Substitutions in a minibinder against Paenibacillus FliT

A cysteine, the only one in the target sequence, lay among leucines and isoleucines near one end of a long, mostly helical site on the flagellar protein FliT from Paenibacillus. Every structure and binding effect described here was a computed estimate, and only experiments could confirm them.

Target sequence: MHDLTLLLSRLRDLTVTIVENIDKVTYEKLETFVEERDELCADLINKSKLSGGLNEEQKASLKWILSQDQTILKKMEHYRDEASDWLLRNQQNKSRKLAYNAEYDYESMFIDFKK

Starting binder, 89 residues: SKKKKKMAKIFEKAKKKLKEKIDEDEDNEDDIEKDVREFIKEEGDDDIDEEEIEELVEVGKKIFIPLKFDKRIKRFRKLKKFFEEFDEQ

In silico complex, binder last:
């Protein structure tokens, strides 16, 4: 019981911090946040199964955390798309005649990850 | 055209290996140069010079970011799926 509430509090604190700074967050800070969230989420899921679930207050806390997901996902997709655009520009600038097939391969790679 | 096909083949192998490492949480950006150089050796290709190798390494590092975020997006969505299944019980 207390362990679940502590994990949700940590998840909430991480979520508040990243969302409050979302416009200026760097890809490094975003990556650190995602790794910390992954660890807390795995622990939460495991302990929830052992304790027979979440109470209503804990469910409400998790719902709020999940409600922030679209804001965070948009930033993650921004950095993913920014890197993809750099790859396309780099191929055009350095090896224009050689790069057309490589440009196509880059787009195919990123399409698979959008699912 | 022959060199272009070789570069594309090396790129695809590097992409596949990076995705596998990221999927297994063994991702390390510092290993990208080592992996690219190993792929060049495996193809038995002496036609690729050091400047081209460095370009492939730089491209590999830039691919690393979107591949890592794509995996993290999948993990991000797992928590919602867990909550939906749990809440239905």

The binder's third helix ran along the site, from target Trp86 and Leu87, past Met76, to Cys41 and Leu62. Each mutant was built from the best design so far, the incumbent, and compared with it. All substitutions were in the binder.

With Phe69 to Val and Lys80 to Leu, predicted binding went up. Phe69 had touched target Leu30 and Met76, whereas the smaller valine sat against target Tyr27, Met76 and Arg80. Leu80 settled onto target Leu66, which the lysine had only grazed, plausibly a better nonpolar match. Either could have been responsible, and both were carried forward.

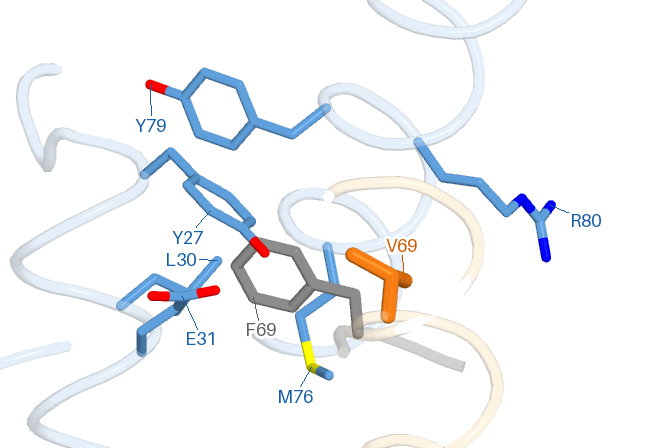
Phe69 to Val near target Tyr27, Met76 and Arg80, with the old side chain gray, the new one orange and target residues blue. Only one of the repeated predictions is pictured each time, with dashes for its possible hydrogen bonds; the text follows the consensus of the predictions, so the two can differ.

Modelling Glu29 to Trp, Ile65 to Trp and Leu79 to Trp suggested poorer binding. The mutant could not be placed reliably, so its contacts were unknown. Ile65 had rested against target Tyr27 and Ala83, and Leu79 among target Arg37, Cys41, Leu62 and Leu66, where tryptophan may have been too bulky. Glu29 had held no lasting contact. The incumbent stayed.

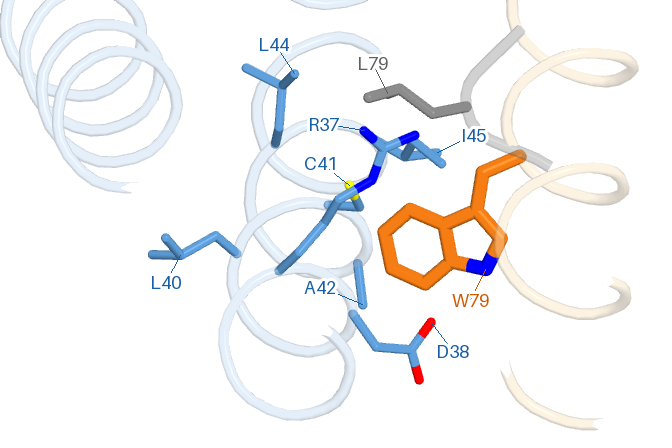
Leu79 to Trp, overlaid near target Arg37, Cys41 and Leu44.

The interface with Lys2 to Met and Phe76 to Tyr was predicted to be far worse, and no dependable pose emerged. Lys2 had not engaged the target, but Phe76 had been surrounded by target Phe33, Arg37, Asp69, Ile72 and Leu73. Tyrosine's added hydroxyl may have lacked room or a hydrogen-bonding partner there. Both substitutions were dropped.

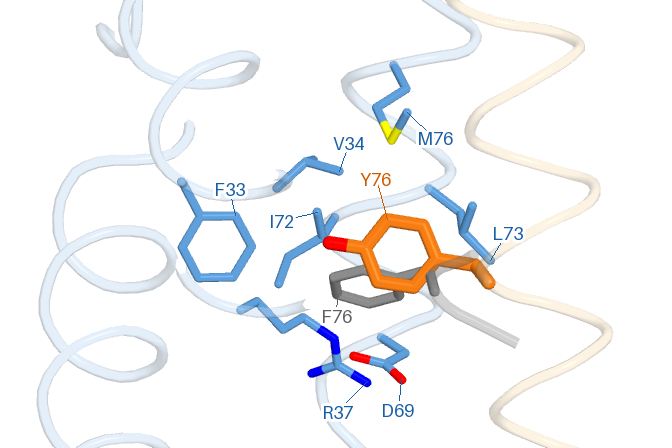
Phe76 to Tyr among target Phe33, Arg37, Asp69 and Ile72.

Lys62 to Met with Arg75 to His was predicted to leave binding about unchanged. Met62 kept the lysine's contacts with target Trp86 and Leu87 and added Ala83. His75 touched target Asp38 without the former salt bridge, but the pose shifted and binder Arg72 formed one instead, perhaps compensating. The incumbent was retained.

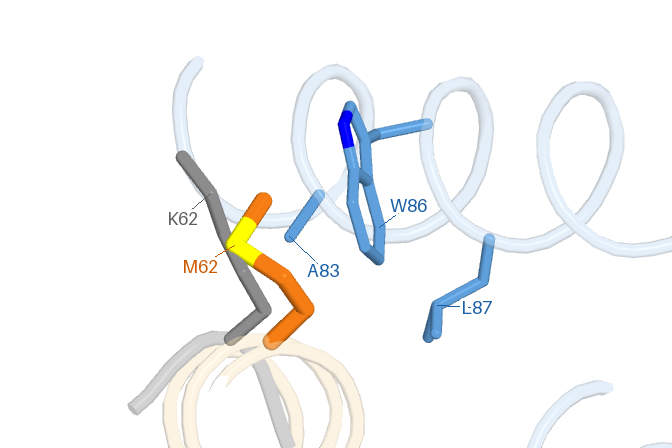
Lys62 to Met beside target Ala83, Trp86 and Leu87.

Judged against the incumbent, Lys68 to Asn with Phe76 to Asp diminished predicted binding. Asn68 lost the salt bridge to target Glu31, and the pose moved. Asp76 paired with target Arg37, but gave up the ring's packing and brought negative charge near target Asp38 and Asp69, probably a poor trade in a partly oily pocket. Neither was kept.

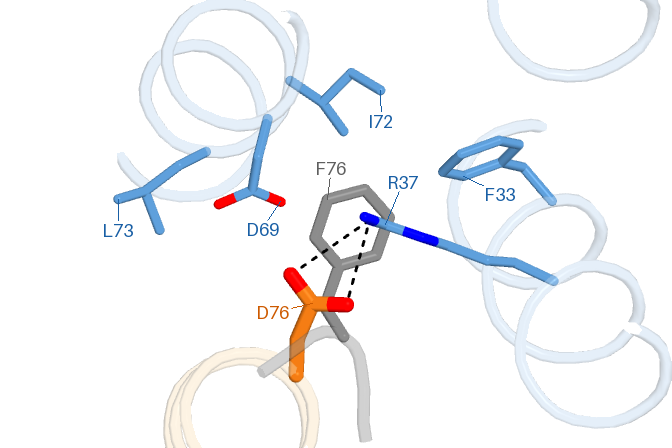
Phe76 to Asp near target Phe33, Arg37 and Asp69.

With Pro66 to Val and Arg72 to Trp, predicted binding rose sharply. Arg72 had touched target Val34 and formed a salt bridge with Glu35; the broad tryptophan ring instead covered target Tyr27, Leu30, Glu31, Val34 and Met76. Val66 added target Arg80 to the existing Ala83 contact, and removing proline may have steadied the helix. The pair, whose shares were not separated, entered the incumbent.

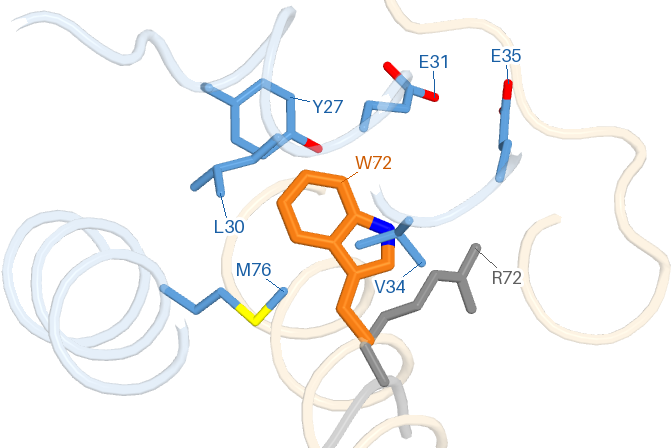
Arg72 to Trp near target Tyr27, Leu30, Glu31, Val34 and Met76.

Modelling Lys3 to Ile and Asp87 to Lys suggested essentially unchanged binding. Position 3, in the first helix, had no persistent partner in either form. Asp87 had only brushed target Lys59, and the lysine engaged nothing, so there was apparently little to lose. The incumbent stood.

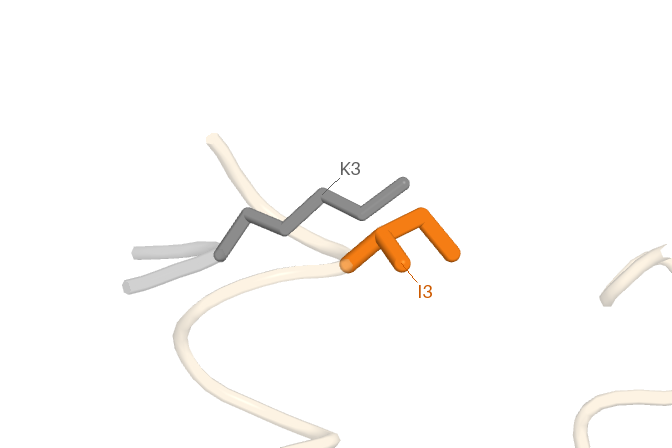
Lys3 to Ile, with no target residue close enough to draw.

The interface with Lys4 to Leu and Glu29 to Thr was likely about equal to the incumbent's in the model. Leu4 firmed up a faint contact with target Leu98, and Thr29 removed a negative charge near target Glu28. Both looked chemically helpful but may have been too peripheral to matter, and neither was adopted.

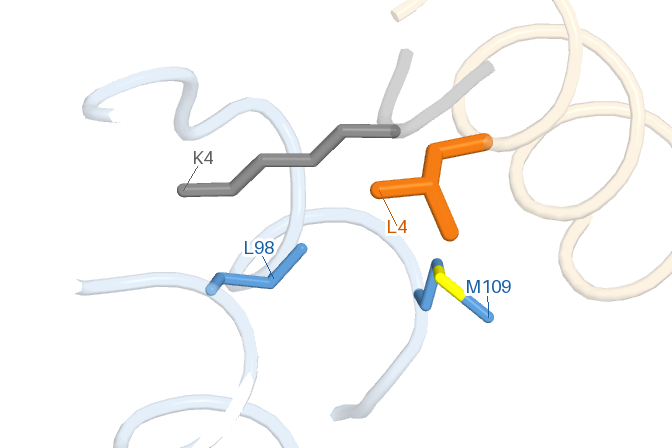
Lys4 to Leu near target Leu98 and Met109.

Lys3 to Ala with Val69 to Gly was predicted to make a poorer binder. Position 3 again made no stable contact. Val69 had fitted against target Tyr27, Met76 and Arg80, while glycine scarcely reached Arg80. Lost packing and glycine's tendency to loosen helices were the likely costs, and the mutant was set aside.

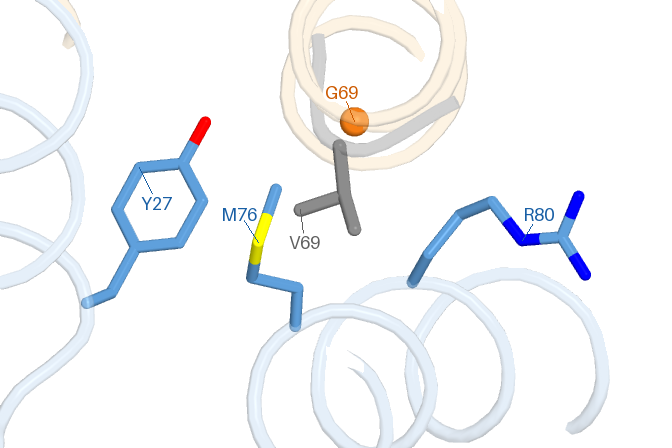
Val69 to Gly near target Tyr27, Met76 and Arg80.

Asp70 to Gly with Arg75 to Glu conferred no clear change in computed binding. Salt bridges to target Arg80 and Asp38, respectively, disappeared, and Glu75 placed a like charge beside Asp38. These ion pairs evidently contributed little, perhaps because water competed for them. The incumbent remained.

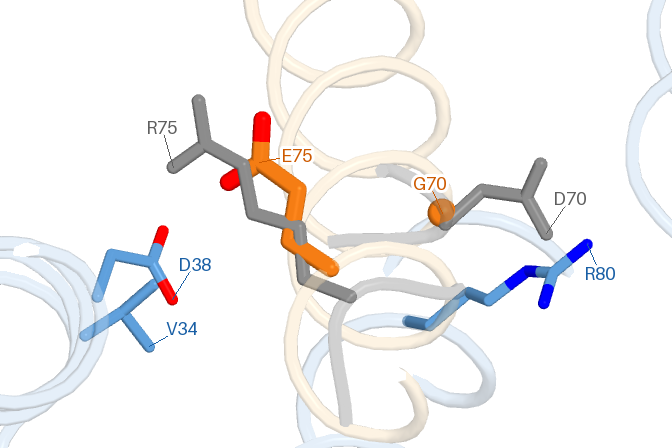
Arg75 to Glu and Asp70 to Gly near target Val34, Asp38 and Arg80.

With Lys3 to Ile and Phe83 to Met, predicted binding stayed roughly put. Ile3 found no partner, and Met83 touched target Leu62, Lys63 and Leu66 just as phenylalanine had. The patch seemed to accept a flexible nonpolar chain as readily as a ring. Neither substitution was carried forward.

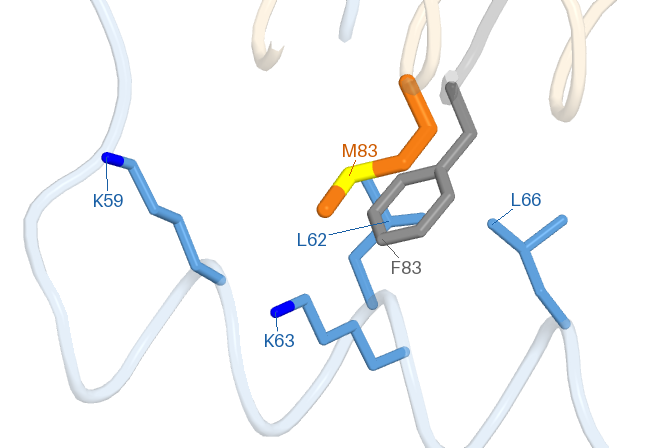
Phe83 to Met beside target Leu62, Lys63 and Leu66.

Modelling Phe64 to Leu and Asp87 to Leu suggested better binding. Position 64 lost only a glancing contact with target Tyr27. Leu87 lay against target Lys59, Leu62 and Lys63, where aspartate had hardly reached Lys59, and binder Phe83 gained target Cys41 and Leu44. Since lysine at 87 had brought no gain, nonpolar packing seemed a likelier explanation than removal of the acid. Both joined the incumbent.

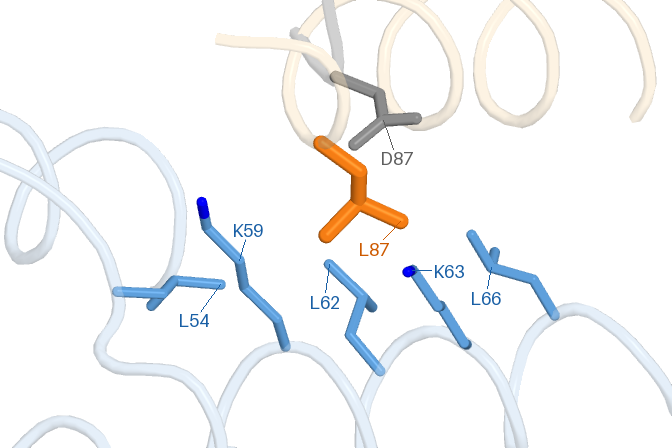
Asp87 to Leu near target Lys59, Leu62 and Lys63.

The interface with Glu12 to Gln and Phe83 to Trp was predicted to roughly match the incumbent's. Gln12 gave up a marginal contact with target Met109. Trp83 retained target Leu44, Ile45, Leu62 and Leu66 but lost Cys41, so the larger ring apparently fitted without adding anything. The incumbent was kept.

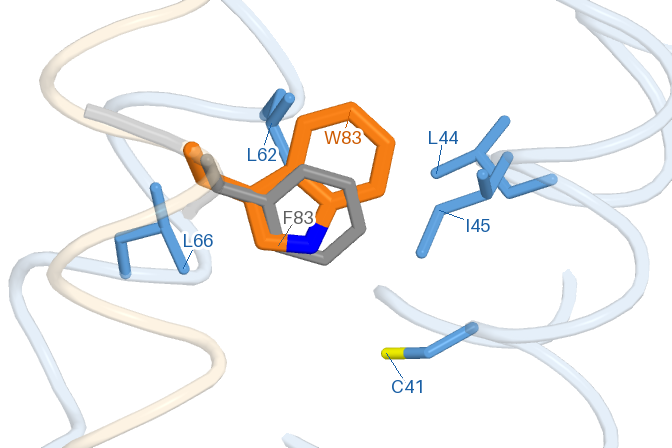
Phe83 to Trp among target Cys41, Leu44, Ile45, Leu62 and Leu66.

Val59 to Thr, Ile73 to Arg and Glu84 to Leu were together predicted to make a better binder. Ile73 had touched target Leu73, Met76 and Glu77; arginine kept Leu73 and formed a salt bridge with Glu77, though it approached the like-charged target Arg80. Thr59 loosened contacts with target Trp86 and Leu87, position 84 remained without a partner, and binder Glu55 gained a hydrogen bond to target Asn90. The new polar pairings may have helped, but no cause was isolated. All three were carried forward.

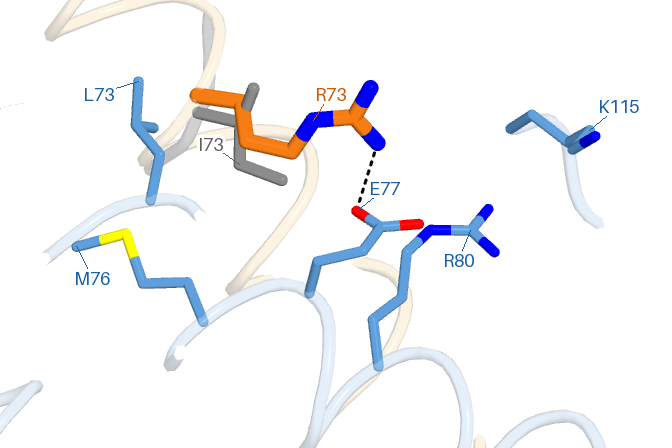
Ile73 to Arg near target Leu73, Glu77 and Arg80.

Judged against the incumbent, Ile63 to Met with Phe76 to Met conferred little change in predicted binding. Position 63 stayed against target Leu87. The methionine at 76 lost target Arg37 but preserved the contacts with target Asp69, Ile72, Leu73 and Met76, suggesting that nonpolar filling mattered more than aromaticity. Neither was retained.

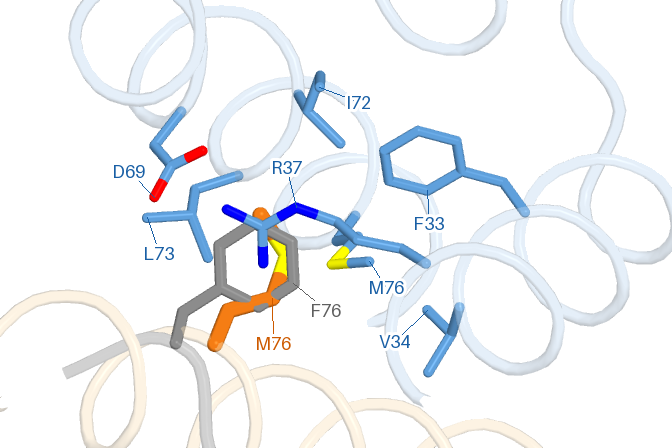
Phe76 to Met among target Arg37, Asp69, Ile72, Leu73 and Met76.

With Lys15 to His, Val66 to Tyr and Phe83 to Leu, predicted binding went down. His15 traded a salt bridge with target Asp112 for contact with Phe113. Tyr66 touched target Ser84 in place of Ala83, and Leu83 no longer reached target Leu44 or Leu62. The pose shifted, possibly from crowding at 66 or underfilling at 83, and the mutant was discarded.

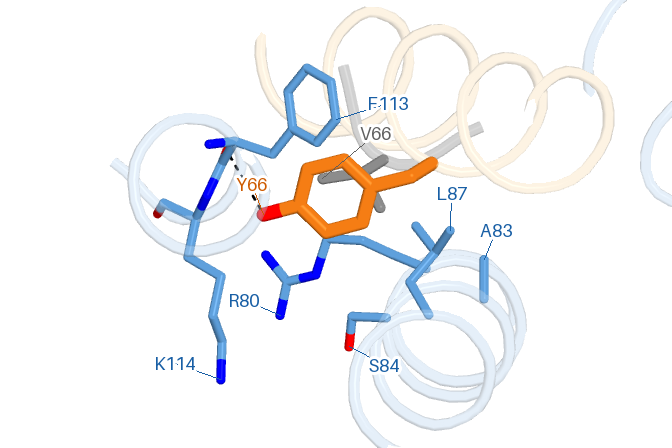
Val66 to Tyr near target Arg80, Ala83, Ser84 and Phe113.

Modelling Phe76 to Met and Glu88 to Ile suggested binding much like the incumbent's. Methionine again kept the pocket contacts except target Arg37. Ile88 reached target Leu62 and Lys63, where glutamate had held nothing, while binder Arg73 lost its salt bridge to target Glu77. Gains and losses may have cancelled, and the incumbent stayed.

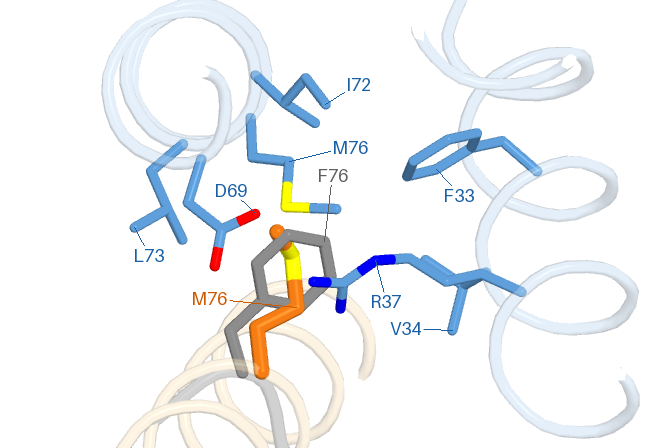
Phe76 to Met near target Phe33, Arg37, Ile72 and Leu73.

The computed interface with Lys4 to Leu and Arg75 to Leu was likely on a par with the incumbent's. Position 4 went from skimming target Glu103 and Asp105 to resting against Leu98. Leu75 still touched target Asp38, and the salt bridge there once more appeared dispensable. Neither substitution was adopted.

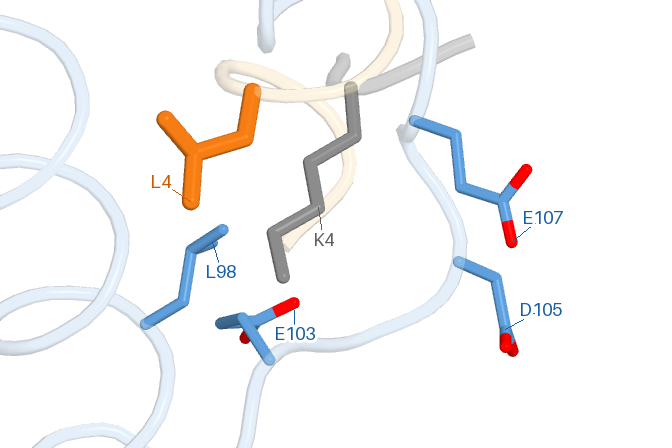
Lys4 to Leu near target Leu98, Glu103 and Asp105.

Val69 to Phe with Trp72 to Arg, restoring two starting residues, was predicted to leave a poorer binder. Phe69 added target Glu77 to its Met76 and Arg80 contacts. Arg72 formed a salt bridge with target Glu31 and kept Val34 and Met76, but lost Tyr27 and Leu30. The ion pair probably could not replace the ring's coverage, although position 69 may have contributed. The incumbent stood.

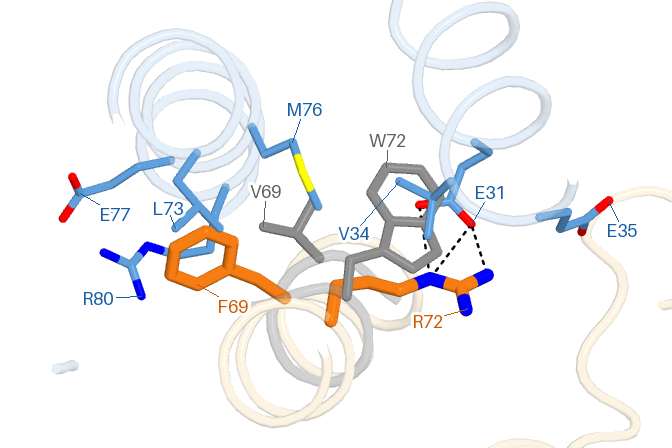
Trp72 to Arg and Val69 to Phe near target Glu31, Val34, Met76 and Arg80.

The best design overall carried Val59 to Thr, Phe64 to Leu, Pro66 to Val, Phe69 to Val, Arg72 to Trp, Ile73 to Arg, Lys80 to Leu, Glu84 to Leu and Asp87 to Leu. Its interface was confidently modelled, and its predicted binding far exceeded that of the start.

Final binder: SKKKKKMAKIFEKAKKKLKEKIDEDEDNEDDIEKDVREFIKEEGDDDIDEEEIEELVETGKKILIVLKVDKWRKRFRKLLKFFLEFLEQ

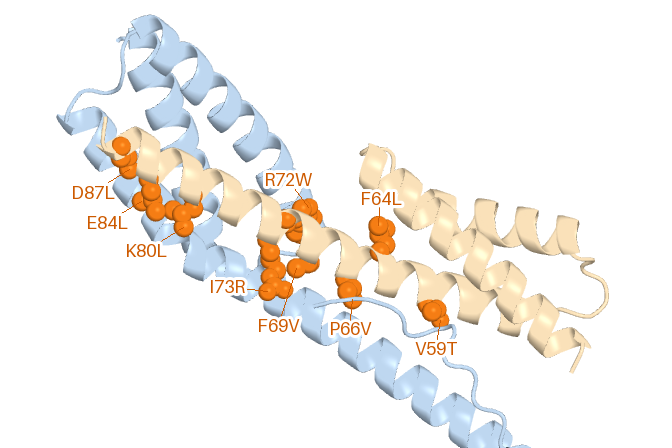
The whole final complex, with the target pale blue, the binder pale orange and side chains that differ from the start as orange spheres.

The predictions favored a nonpolar face along the binder's third helix, though each substitution was judged alongside others. That meant tryptophan at 72 over target Tyr27, Leu30, Val34 and Met76, compact valines at 66 and 69, and phenylalanine or methionine at 76 beside target Ile72 and Leu73. Toward target Cys41, Leu62 and Leu66, they favored leucines at 79, 80 and 87 and a sizeable hydrophobe at 83, whether phenylalanine, methionine or tryptophan. Arginine at 73 plausibly suited target Glu77, while the salt bridges from 70 and 75 and extra contacts from the binder's N-terminus counted for little. The choices to avoid, all seen in mutants with poorer predicted binding, were tyrosine or aspartate at 76, glycine at 69, a return to arginine at 72 and, more tentatively, bulky rings at 65, 66, 69 and 79.